Substitutions in a Minibinder Against an Anti-Sigma Regulatory Factor

The target is an anti-sigma regulatory factor (a Ser/Thr protein kinase) from Streptosporangium, and the sequence shown may be one domain of it.

Target sequence: MYEQSLPGAPASIRGAQEWIRSVASAHHPSLTKDAGEVIGELMAIAIRRTPKDGTIHLKATTSDEGLKVEIQDPGQAFEPTGTEWAQVSTLVWSARSSGNAGGHLTEVEIRAQQATPA

The binder is a minibinder of 73 residues.

Starting binder sequence: MEIEFEFTPNSIYIRVRSRDREAKRAAAELLAEVLANRKGIRNVRFEFDSDDLSESFRRELEEIYERYLRERQ

A model of the two together, with the target as the first chain:
């Protein structure tokens, strides 16, 4: 399990991408590009709703199947934007998101495209 | 503004925890966008924490999914 915390500012997107690419290259090199793209989109969403001086928390969990990425922001409840999820929805195996006035937790799973014999 | 959601390779789940009209509109837009970009969705589920207008809104969401099914053919 890997953890990272970053300011809720646009400059943190590159930091998150470099961080997840380092994790992916160590465990699932074939997922490095997709993981970087996914976390970039998730960070953009979180930054838009994170108050000034807020912190975004990242967690990555590795498995034989791929990567699970969690992102938590302290943002207030607000309406989602469907277009941001459109891009994420093409890259991830699954996603879930929940939130309240205290913040949001989003979790996505990116799978190694495995030809698992039936 | 309280929406929970989950999507998997073949399903979408959306829970609308607010009776706010804006939250309902946001849920419909999210459903439409995810459907536009994922093939093979065969199960869509909705939950509503408020029951005022929930039948009308559920029908609206069902129409979005029915259009998706028709357009896949």
């Amino acid at each position: 399990m890997y953890e990272q915390s970053l300011p809720g500012a646009p400059a943190s997107i590159r930091g998150a991408q470099e961080w997840i690419r380092s994790v992916a290259s160590a465990h699932h090199p074939s997922l490095t590009k997709d993981a970087g793209e996914v976390i970039g989109e998730l960070m953009a969403i979180a930054i838009r709703r994170t108050p000034k001086d807020g912190t975004i928390h990242l967690k990555a969990t590795t498995s034989d199947e791929g990567l699970k990425v969690e992102i938590q922001d302290p943002g207030q409840a607000f309406e989602p934007t469907g277009t941001e999820w459109a891009q994420v929805s093409t890259l991830v195996w699954s996603a879930r998101s929940s939130g309240n006035a205290g913040g949001h937790l989003t979790e996505v799973e990116i799978r190694a495209q495995q030809a698992t014999p039936a | 503004m309280e929406i929970e959601f989950e999507f998997t390779p073949n399903s979408i789940y959306i829970r609308v925890r607010s009776r706010d009209r804006e939250a309902k509109r946001a849920a419909a837009e999210l459903l439409a966008e995810v459907l536009a970009n994922r093939k093979g969705i065969r199960n869509v589920r909705f939950e509503f924490d408020s029951d005022d207008l929930s039948e009308s809104f559920r029908r609206e969401l069902e129409e979005i999914y029915e259009r998706y099914l028709r357009e896949r053919q």

Every structure described here, and every statement that one sequence binds better or worse than another, was computed by a model and not measured in a laboratory.

The first variant carried Ala26Asp on helix 1 of the binder: a worse binder, by prediction. Ala26 had only grazed the target's Pro80. Asp26 reached further and packed against the target's Phe78 and Pro80, while Leu30 of the binder gained contact with Pro80 and Met1 lost its contact with Phe78. More contact did not mean a better prediction here, possibly because a charged side chain gains little from nonpolar neighbors such as phenylalanine and proline. The parent sequence kept Ala26.

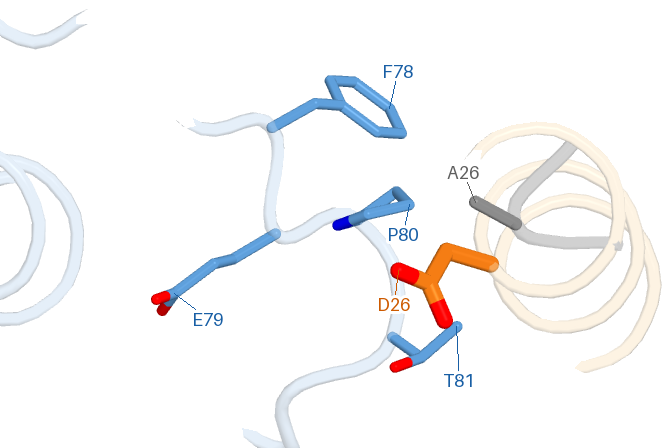
Close-up of Ala26Asp, with the old side chain in gray, the new one in orange and the target's Phe78, Glu79, Pro80 and Thr81 in blue. Dashes in these pictures mark polar contacts in a single prediction; the text follows the consensus of the predictions, so the two can differ.

Next came Met1Ser/Glu22Arg, and it seems from the prediction that this variant bound the target more strongly than the parent sequence. Met1, in the loop that opens the binder, had packed on the target's Phe78. Ser1 instead formed a hydrogen bond to Glu79, paired backbone to backbone with Gly99 and packed on Gly99. Glu22, on helix 1, had no steady contact, and Arg22 only brushed Phe78. A small polar residue may suit the neighborhood of Glu79 better than methionine does, but the two substitutions were not separated. Both were carried forward.

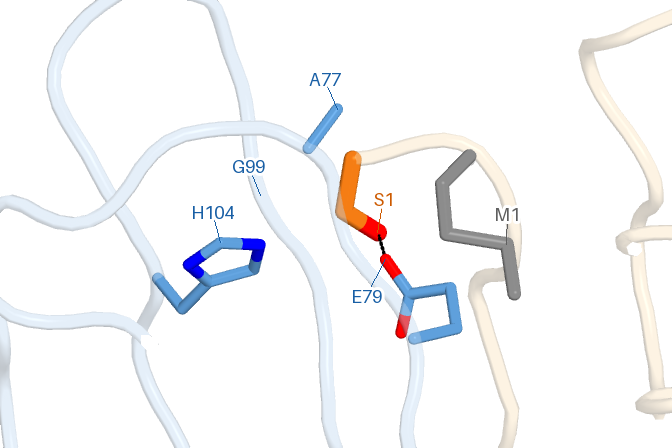
Close-up of Met1Ser, with the old binder laid onto the new pose and the target's Ala77, Glu79, Gly99 and His104 shown.

With Ile3Phe/Phe5His/Glu6Gln/Leu30Gly present, the binder's hold on the target was predicted to loosen greatly. In the parent sequence, three of these residues lay on strand 1. Ile3 lightly touched the target's Glu79, Phe5 packed on Trp85 and Ser97 and paired with Ser97 through its backbone, and Glu6 packed on Arg96. Leu30, on helix 1, also packed on Trp85. The model could not place the variant reliably, so its new contacts cannot be read. Histidine and glycine offer Trp85 less nonpolar surface than phenylalanine and leucine, which may have contributed, though four substitutions changed at once. None was kept.

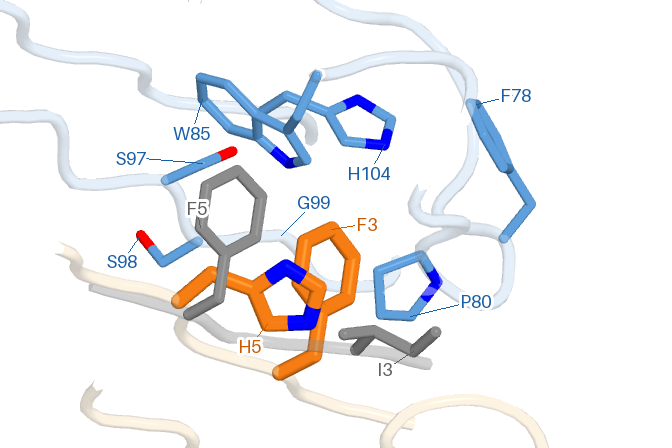
Close-up of Phe5His and Ile3Phe, with the target's Phe78, Pro80, Trp85, Ser97, Ser98, Gly99 and His104 shown.

Relative to the parent sequence, Phe5Asn/Phe7Val/Arg22Glu/Arg38Tyr probably bound far worse, according to the prediction. Phe7, on strand 1, had packed on the target's Ser89, Val92 and Ala95 and paired with Ala95 backbone to backbone. Arg38, in the loop after helix 1, had used its side chain to hydrogen-bond to the backbone of Ser89, Val92 and Trp93. Phe5 had its contacts with Trp85 and Ser97, while Arg22 scarcely met Phe78. Again no dependable placement emerged. The variant gave up two phenylalanines in the interface, a plausible cause of the large loss, but the shares of the four substitutions are unknown. The parent sequence was unchanged.

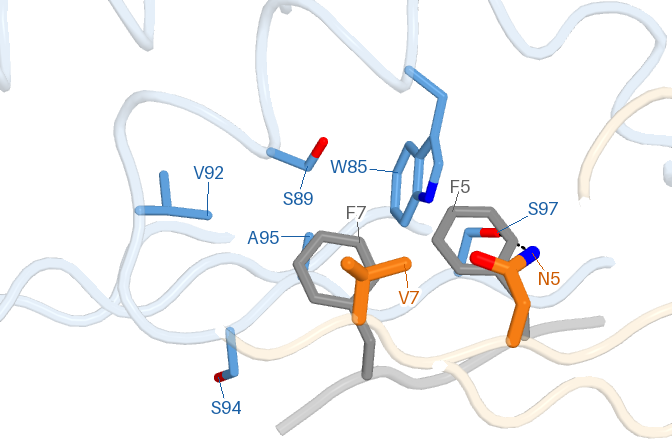
Close-up of Phe7Val and Phe5Asn, with the target's Trp85, Ser89, Val92, Ser94, Ala95 and Ser97 shown.

Glu29Arg/Asn37Phe, both on helix 1: a worse binder, as predicted by the model. Glu29 had made slight contact with the target's Thr81 and Gly82, and Arg29 kept only a slight one with Gly82. Asn37 had hydrogen-bonded to Ser89 and packed on Thr90; Phe37 packed on Ala86 and Thr90 instead. Elsewhere, the binder's Phe7 gained contact with Trp85, and Ser1 lost its hydrogen bond to Glu79. Phenylalanine has no polar side-chain group with which to replace the bond to Ser89, which may be part of the cost. Glu29 and Asn37 stayed.

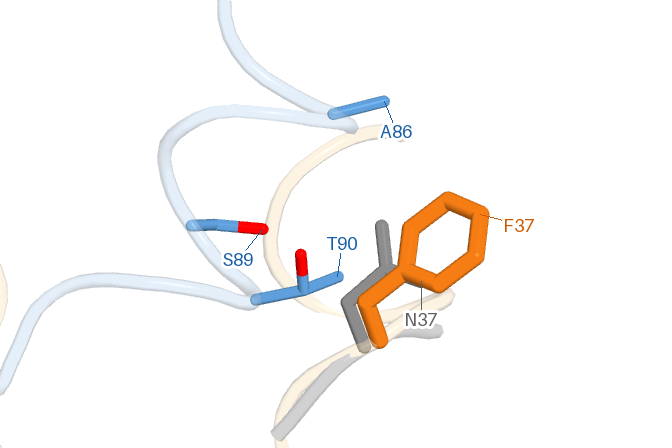
Close-up of Asn37Phe, with the target's Ala86, Ser89 and Thr90 shown.

The following variant combined Val44Ala on strand 3 with Leu61Phe on helix 2. It seems, on the model's evidence, that it bound the target more strongly than the parent sequence. Neither position had steady contact with the target before or after the change, so the contacts do not explain the result. Any benefit would have to be indirect, and the two substitutions were not tested apart. Ala44 and Phe61 both entered the parent sequence.

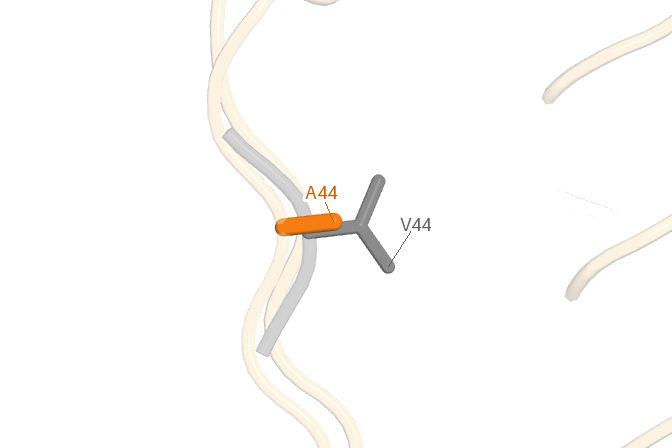
Close-up of Val44Ala, where no target residue is close enough to be drawn.

With Glu33Thr present, the binder's hold on the target was predicted to tighten. This helix 1 position packed on the target's Gly82 and Ala86 both before and after the change, and the binder's Ala23 gained contact with Glu79. Glycine and alanine offer no charge to pair with a glutamate, so a smaller, uncharged threonine may simply fit that surface better. Because this was a single substitution, the predicted gain belongs to it. Thr33 was carried forward.

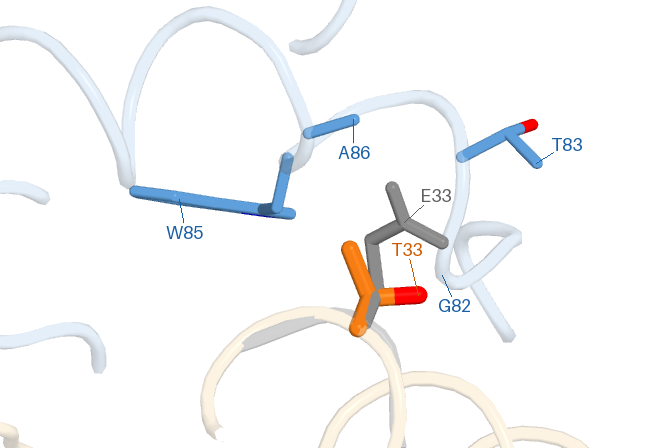
Close-up of Glu33Thr, with the target's Gly82, Thr83, Trp85 and Ala86 shown.

Relative to the parent sequence, Leu30Ile on helix 1 probably bound about the same, in the model's estimate. Leu30 had packed on the target's Trp85, whereas Ile30 packed on Thr81 and Gly82. The binder's Glu2 and Ile3 also lost their contacts with Glu79, including the closeness of two like charges between Glu2 and Glu79. Leucine and isoleucine are equally nonpolar and similar in size, which may be why the exchange mattered so little. The parent sequence retained Leu30.

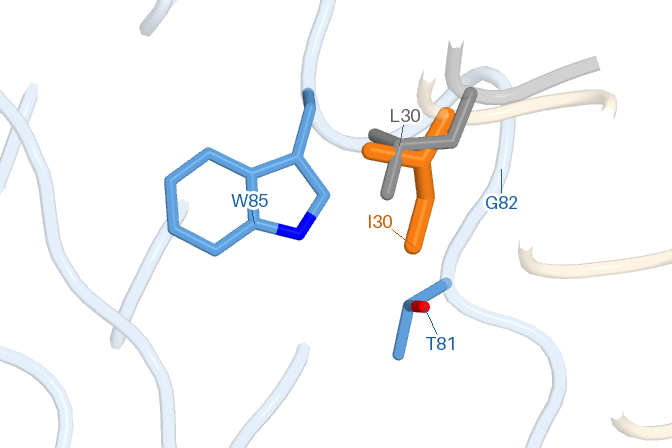
Close-up of Leu30Ile, with the target's Thr81, Gly82 and Trp85 shown.

Ser1Asp, in the opening loop: no change in predicted binding. By this stage Ser1 made only light contact with the target's Ala77, Ser98, Gly99, Asn100 and His104, and Asp1 made no steady contact at all. The binder's Ile3 gained packing on Pro80, Glu2 lost its packing on Glu79, and Asp20 came near Glu79 with the same negative charge. Since the contacts of residue 1 vanished without a predicted penalty, they probably counted for little. Ser1 remained.

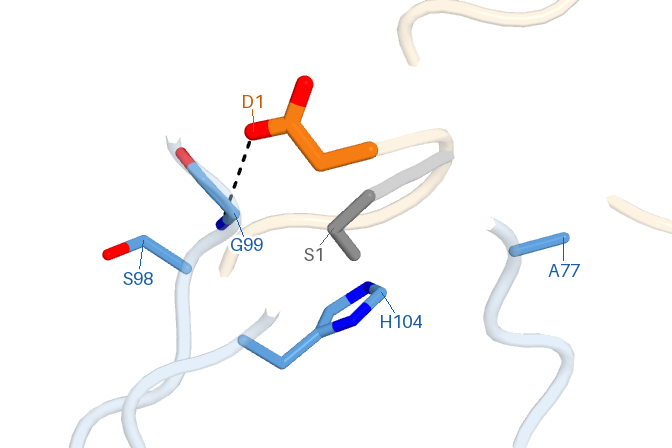
Close-up of Ser1Asp, with the target's Ala77, Ser98, Gly99 and His104 shown.

Then came Phe7Leu/Ala26Trp/Leu30Gln/Thr33Ser, and it seems from the prediction that this variant bound the target far less strongly than the parent sequence. Leu7 kept the backbone pairing with the target's Ala95 and packed on Ser89 and Ala95, but lost the contacts that Phe7 had made with Trp85 and Val92. Trp26 packed on Phe78, Pro80 and Glu84 and hydrogen-bonded to Glu84. The side chain of Gln30 hydrogen-bonded to the backbone of Gly82, Glu84 and Trp85. Ser33 packed on Thr83, no longer on Gly82 and Ala86. The new hydrogen bonds evidently did not offset the losses in the prediction, and the smaller side chain at position 7 may be one of them. All four substitutions were dropped.

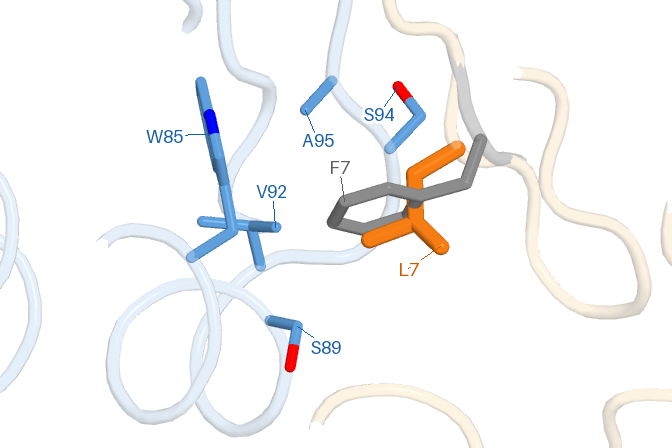
Close-up of Phe7Leu, with the target's Trp85, Ser89, Val92, Ser94 and Ala95 shown.

With Ile3Val/Phe7Ile/Ala26Leu/Thr33Tyr present, the binder's hold on the target was predicted to loosen. Ile7 kept the backbone pairing and packing with the target's Ala95 but lost Trp85, Ser89 and Val92. Val3 lost steady contact with Glu79, Leu26 packed on Pro80 and Thr81, and Tyr33 still packed on Gly82 and Ala86. An aliphatic side chain at position 7 again covered less of the target than phenylalanine, a likely but unproven contributor. The parent sequence went on without these changes.

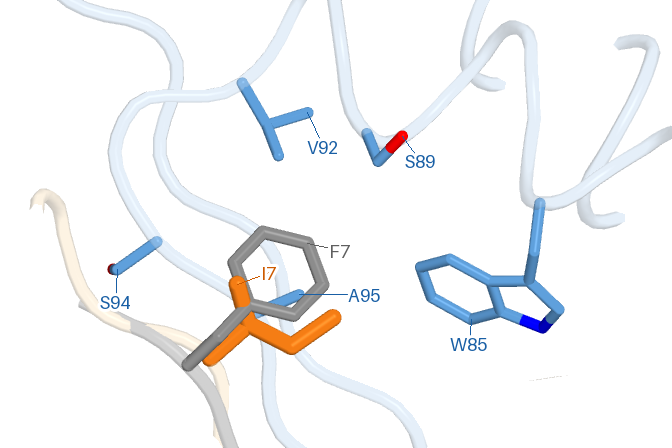
Close-up of Phe7Ile, with the target's Trp85, Ser89, Val92, Ser94 and Ala95 shown.

Relative to the parent sequence, Glu4Arg/Glu29Lys probably bound about the same, by the model's reckoning. On strand 1, Arg4 packed on the target's Ser98 just as Glu4 had. On helix 1, Lys29 lightly touched Pro80 and Gly82, where Glu29 had touched Thr81 and Gly82. Serine carries no charge, so reversing the charge opposite it may have had little effect. Neither substitution was adopted.

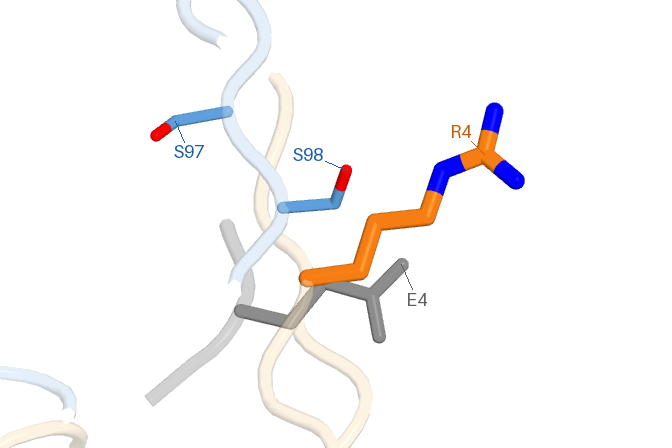
Close-up of Glu4Arg, with the target's Ser97 and Ser98 shown.

Glu2Asp/Glu4Met/Phe5Tyr/Thr33Ser: a worse binder, again by prediction. Tyr5 kept every contact of Phe5 and added a hydrogen bond to the target's Ser97. Met4 packed on Arg96 as well as Ser98. Asp2 left Ala77 and Glu79 for slight contact with Gly99 and Asn100, and Ser33 only skimmed Gly82, Trp85, Ala86 and Ser89. Serine is smaller than threonine, so weaker packing at position 33 is one possible cause, though no substitution was isolated. The parent sequence stood.

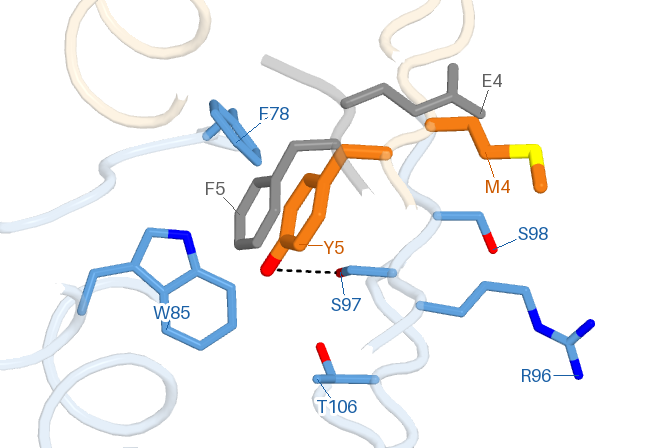
Close-up of Phe5Tyr and Glu4Met, with the target's Phe78, Trp85, Arg96, Ser97, Ser98 and Thr106 shown.

The next variant joined Glu2Pro and Pro9Ala, both in loops, to Glu29Asp and Leu30Ile on helix 1. It seems, in the model's judgment, that it bound the target more strongly than the parent sequence. Pro2 still packed on the target's Glu79 but no longer set a like charge beside it, which may have helped. Ala9 kept the packing on Trp93, Asp29 brushed Gly82, and Ile30 lightly touched Thr81, Gly82 and Trp85. Thr33 gained a side-chain hydrogen bond to the backbone of Gly82, while Asn37 lost its hydrogen bonds to Ser89 and to the backbone of Ala86. Leu30Ile alone had made no predicted difference, but the other three were not separated. All four were carried forward.

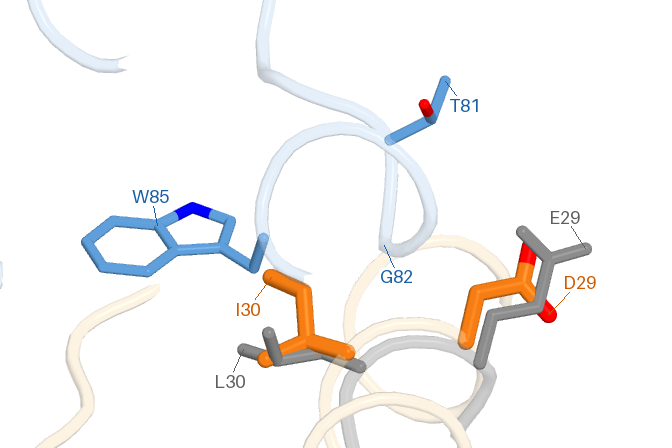
Close-up of Leu30Ile and Glu29Asp, with the target's Thr81, Gly82 and Trp85 shown.

With Phe7Gln/Ala23Asp/Val34Thr/Arg38Tyr present, the binder's hold on the target was predicted to loosen greatly. Phe7 had packed on the target's Trp85, Ser89, Val92, Ser94 and Ala95, and Arg38 had bonded to the backbone of Ser89, Val92 and Trp93. Ala23 and Val34, on helix 1, had made only faint contact with Glu79 and Ser89. The model found no trustworthy placement for the variant. A polar glutamine is a poor substitute for an aromatic ring against Trp85 and Val92, though the blame cannot be assigned among four changes. None was retained.

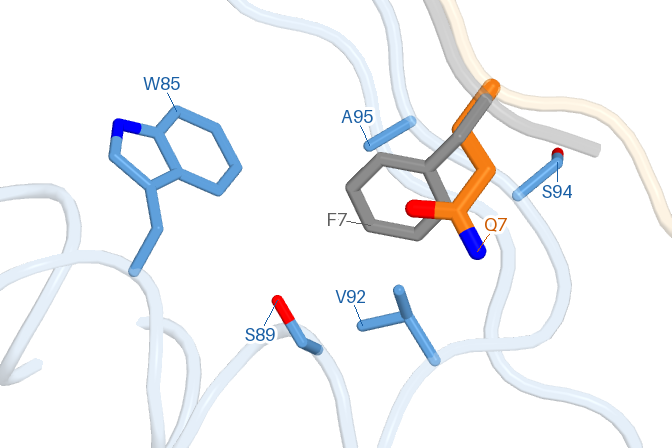
Close-up of Phe7Gln, with the variant laid onto the earlier design's pose and the target's Trp85, Ser89, Val92, Ser94 and Ala95 shown.

Relative to the parent sequence, Ile3Val/Ile64Val probably bound the same, as far as the model can tell. Ile3 had packed on the target's Glu79, while Val3 only grazed Ser97 and His104. Position 64, on helix 2, touched nothing on the target in either form. Both changes exchange one nonpolar side chain for a slightly smaller one, a mild alteration. The isoleucines stayed.

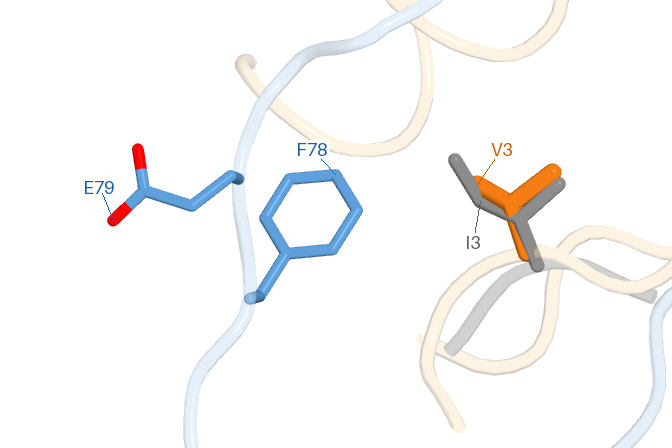
Close-up of Ile3Val, with the target's Phe78 and Glu79 shown.

Arg67Glu, on helix 2: no change in predicted binding. The position had no steady contact with the target before or after, which fits the result despite the reversed charge. The binder's Phe7 lost its packing on Trp85 and Thr33 lost its hydrogen bond to the backbone of Gly82, yet the prediction did not move. Arg67 was kept.

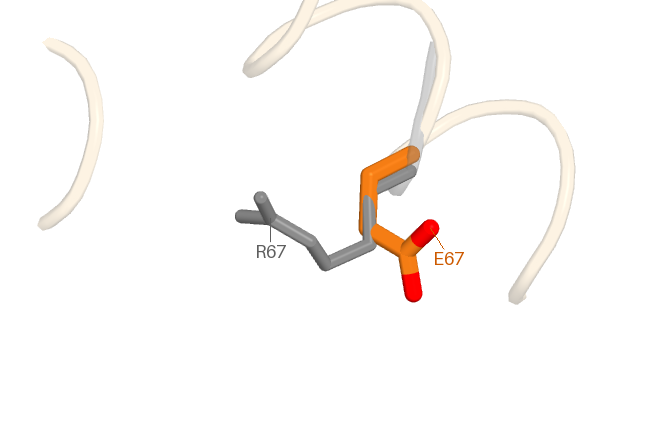
Close-up of Arg67Glu, where no target residue is close enough to be drawn.

The best sequence overall was therefore the variant that brought in Glu2Pro/Pro9Ala/Glu29Asp/Leu30Ile, built on the earlier Met1Ser/Glu22Arg, Val44Ala/Leu61Phe and Glu33Thr. It was predicted to bind far better than the starting binder.

Final binder sequence: SPIEFEFTANSIYIRVRSRDRRAKRAAADILATVLANRKGIRNARFEFDSDDLSESFRREFEEIYERYLRERQ

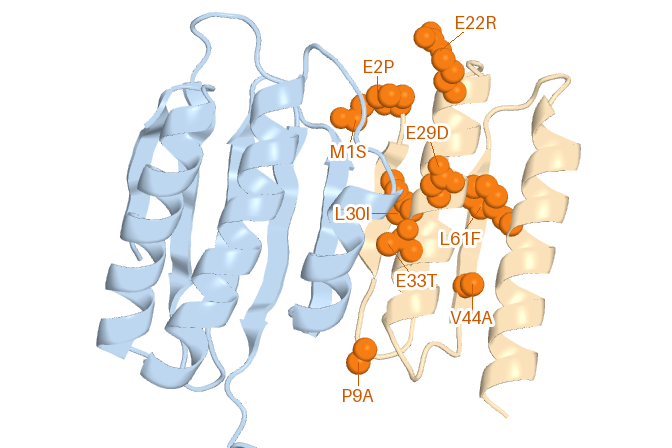
The whole final complex, with the target in pale blue, the binder in pale orange and the side chains that differ from the start as orange spheres.

What the predictions favor against this target is, first, a binder strand lying along the target's residues 95 to 98, with phenylalanine at positions 5 and 7. Phe5 packs on the target's Trp85 and Ser97, and Phe7 on Trp85, Ser89, Val92, Ser94 and Ala95. Every variant that replaced either one was predicted to be worse, whether the newcomer was polar or aliphatic, or even a tyrosine at position 5 that kept the contacts. All of those variants carried other changes too, so the case is consistent but not proven. Glu6, which faces the oppositely charged Arg96, and Arg38, which bonds to the target's backbone, are also best left alone, with the same reservation.

On helix 1, position 33 favors a small, uncharged threonine against Gly82 and Ala86, the clearest single gain. Position 30 accepts leucine or isoleucine, while glycine and glutamine appeared only in much weaker variants. Position 26 is best left as alanine: aspartate alone was predicted to hurt, and larger residues came only in losing combinations. Asn37 is safer than phenylalanine.

Near the target's Glu79, the predictions lean toward avoiding a negative charge at position 2. Positions 1 and 4 look forgiving, since Ser1Asp alone, and Glu4Arg alongside Glu29Lys, changed nothing. Finally, residues far from the target are not always idle: Val44Ala/Leu61Phe was predicted to help for reasons the contacts do not reveal.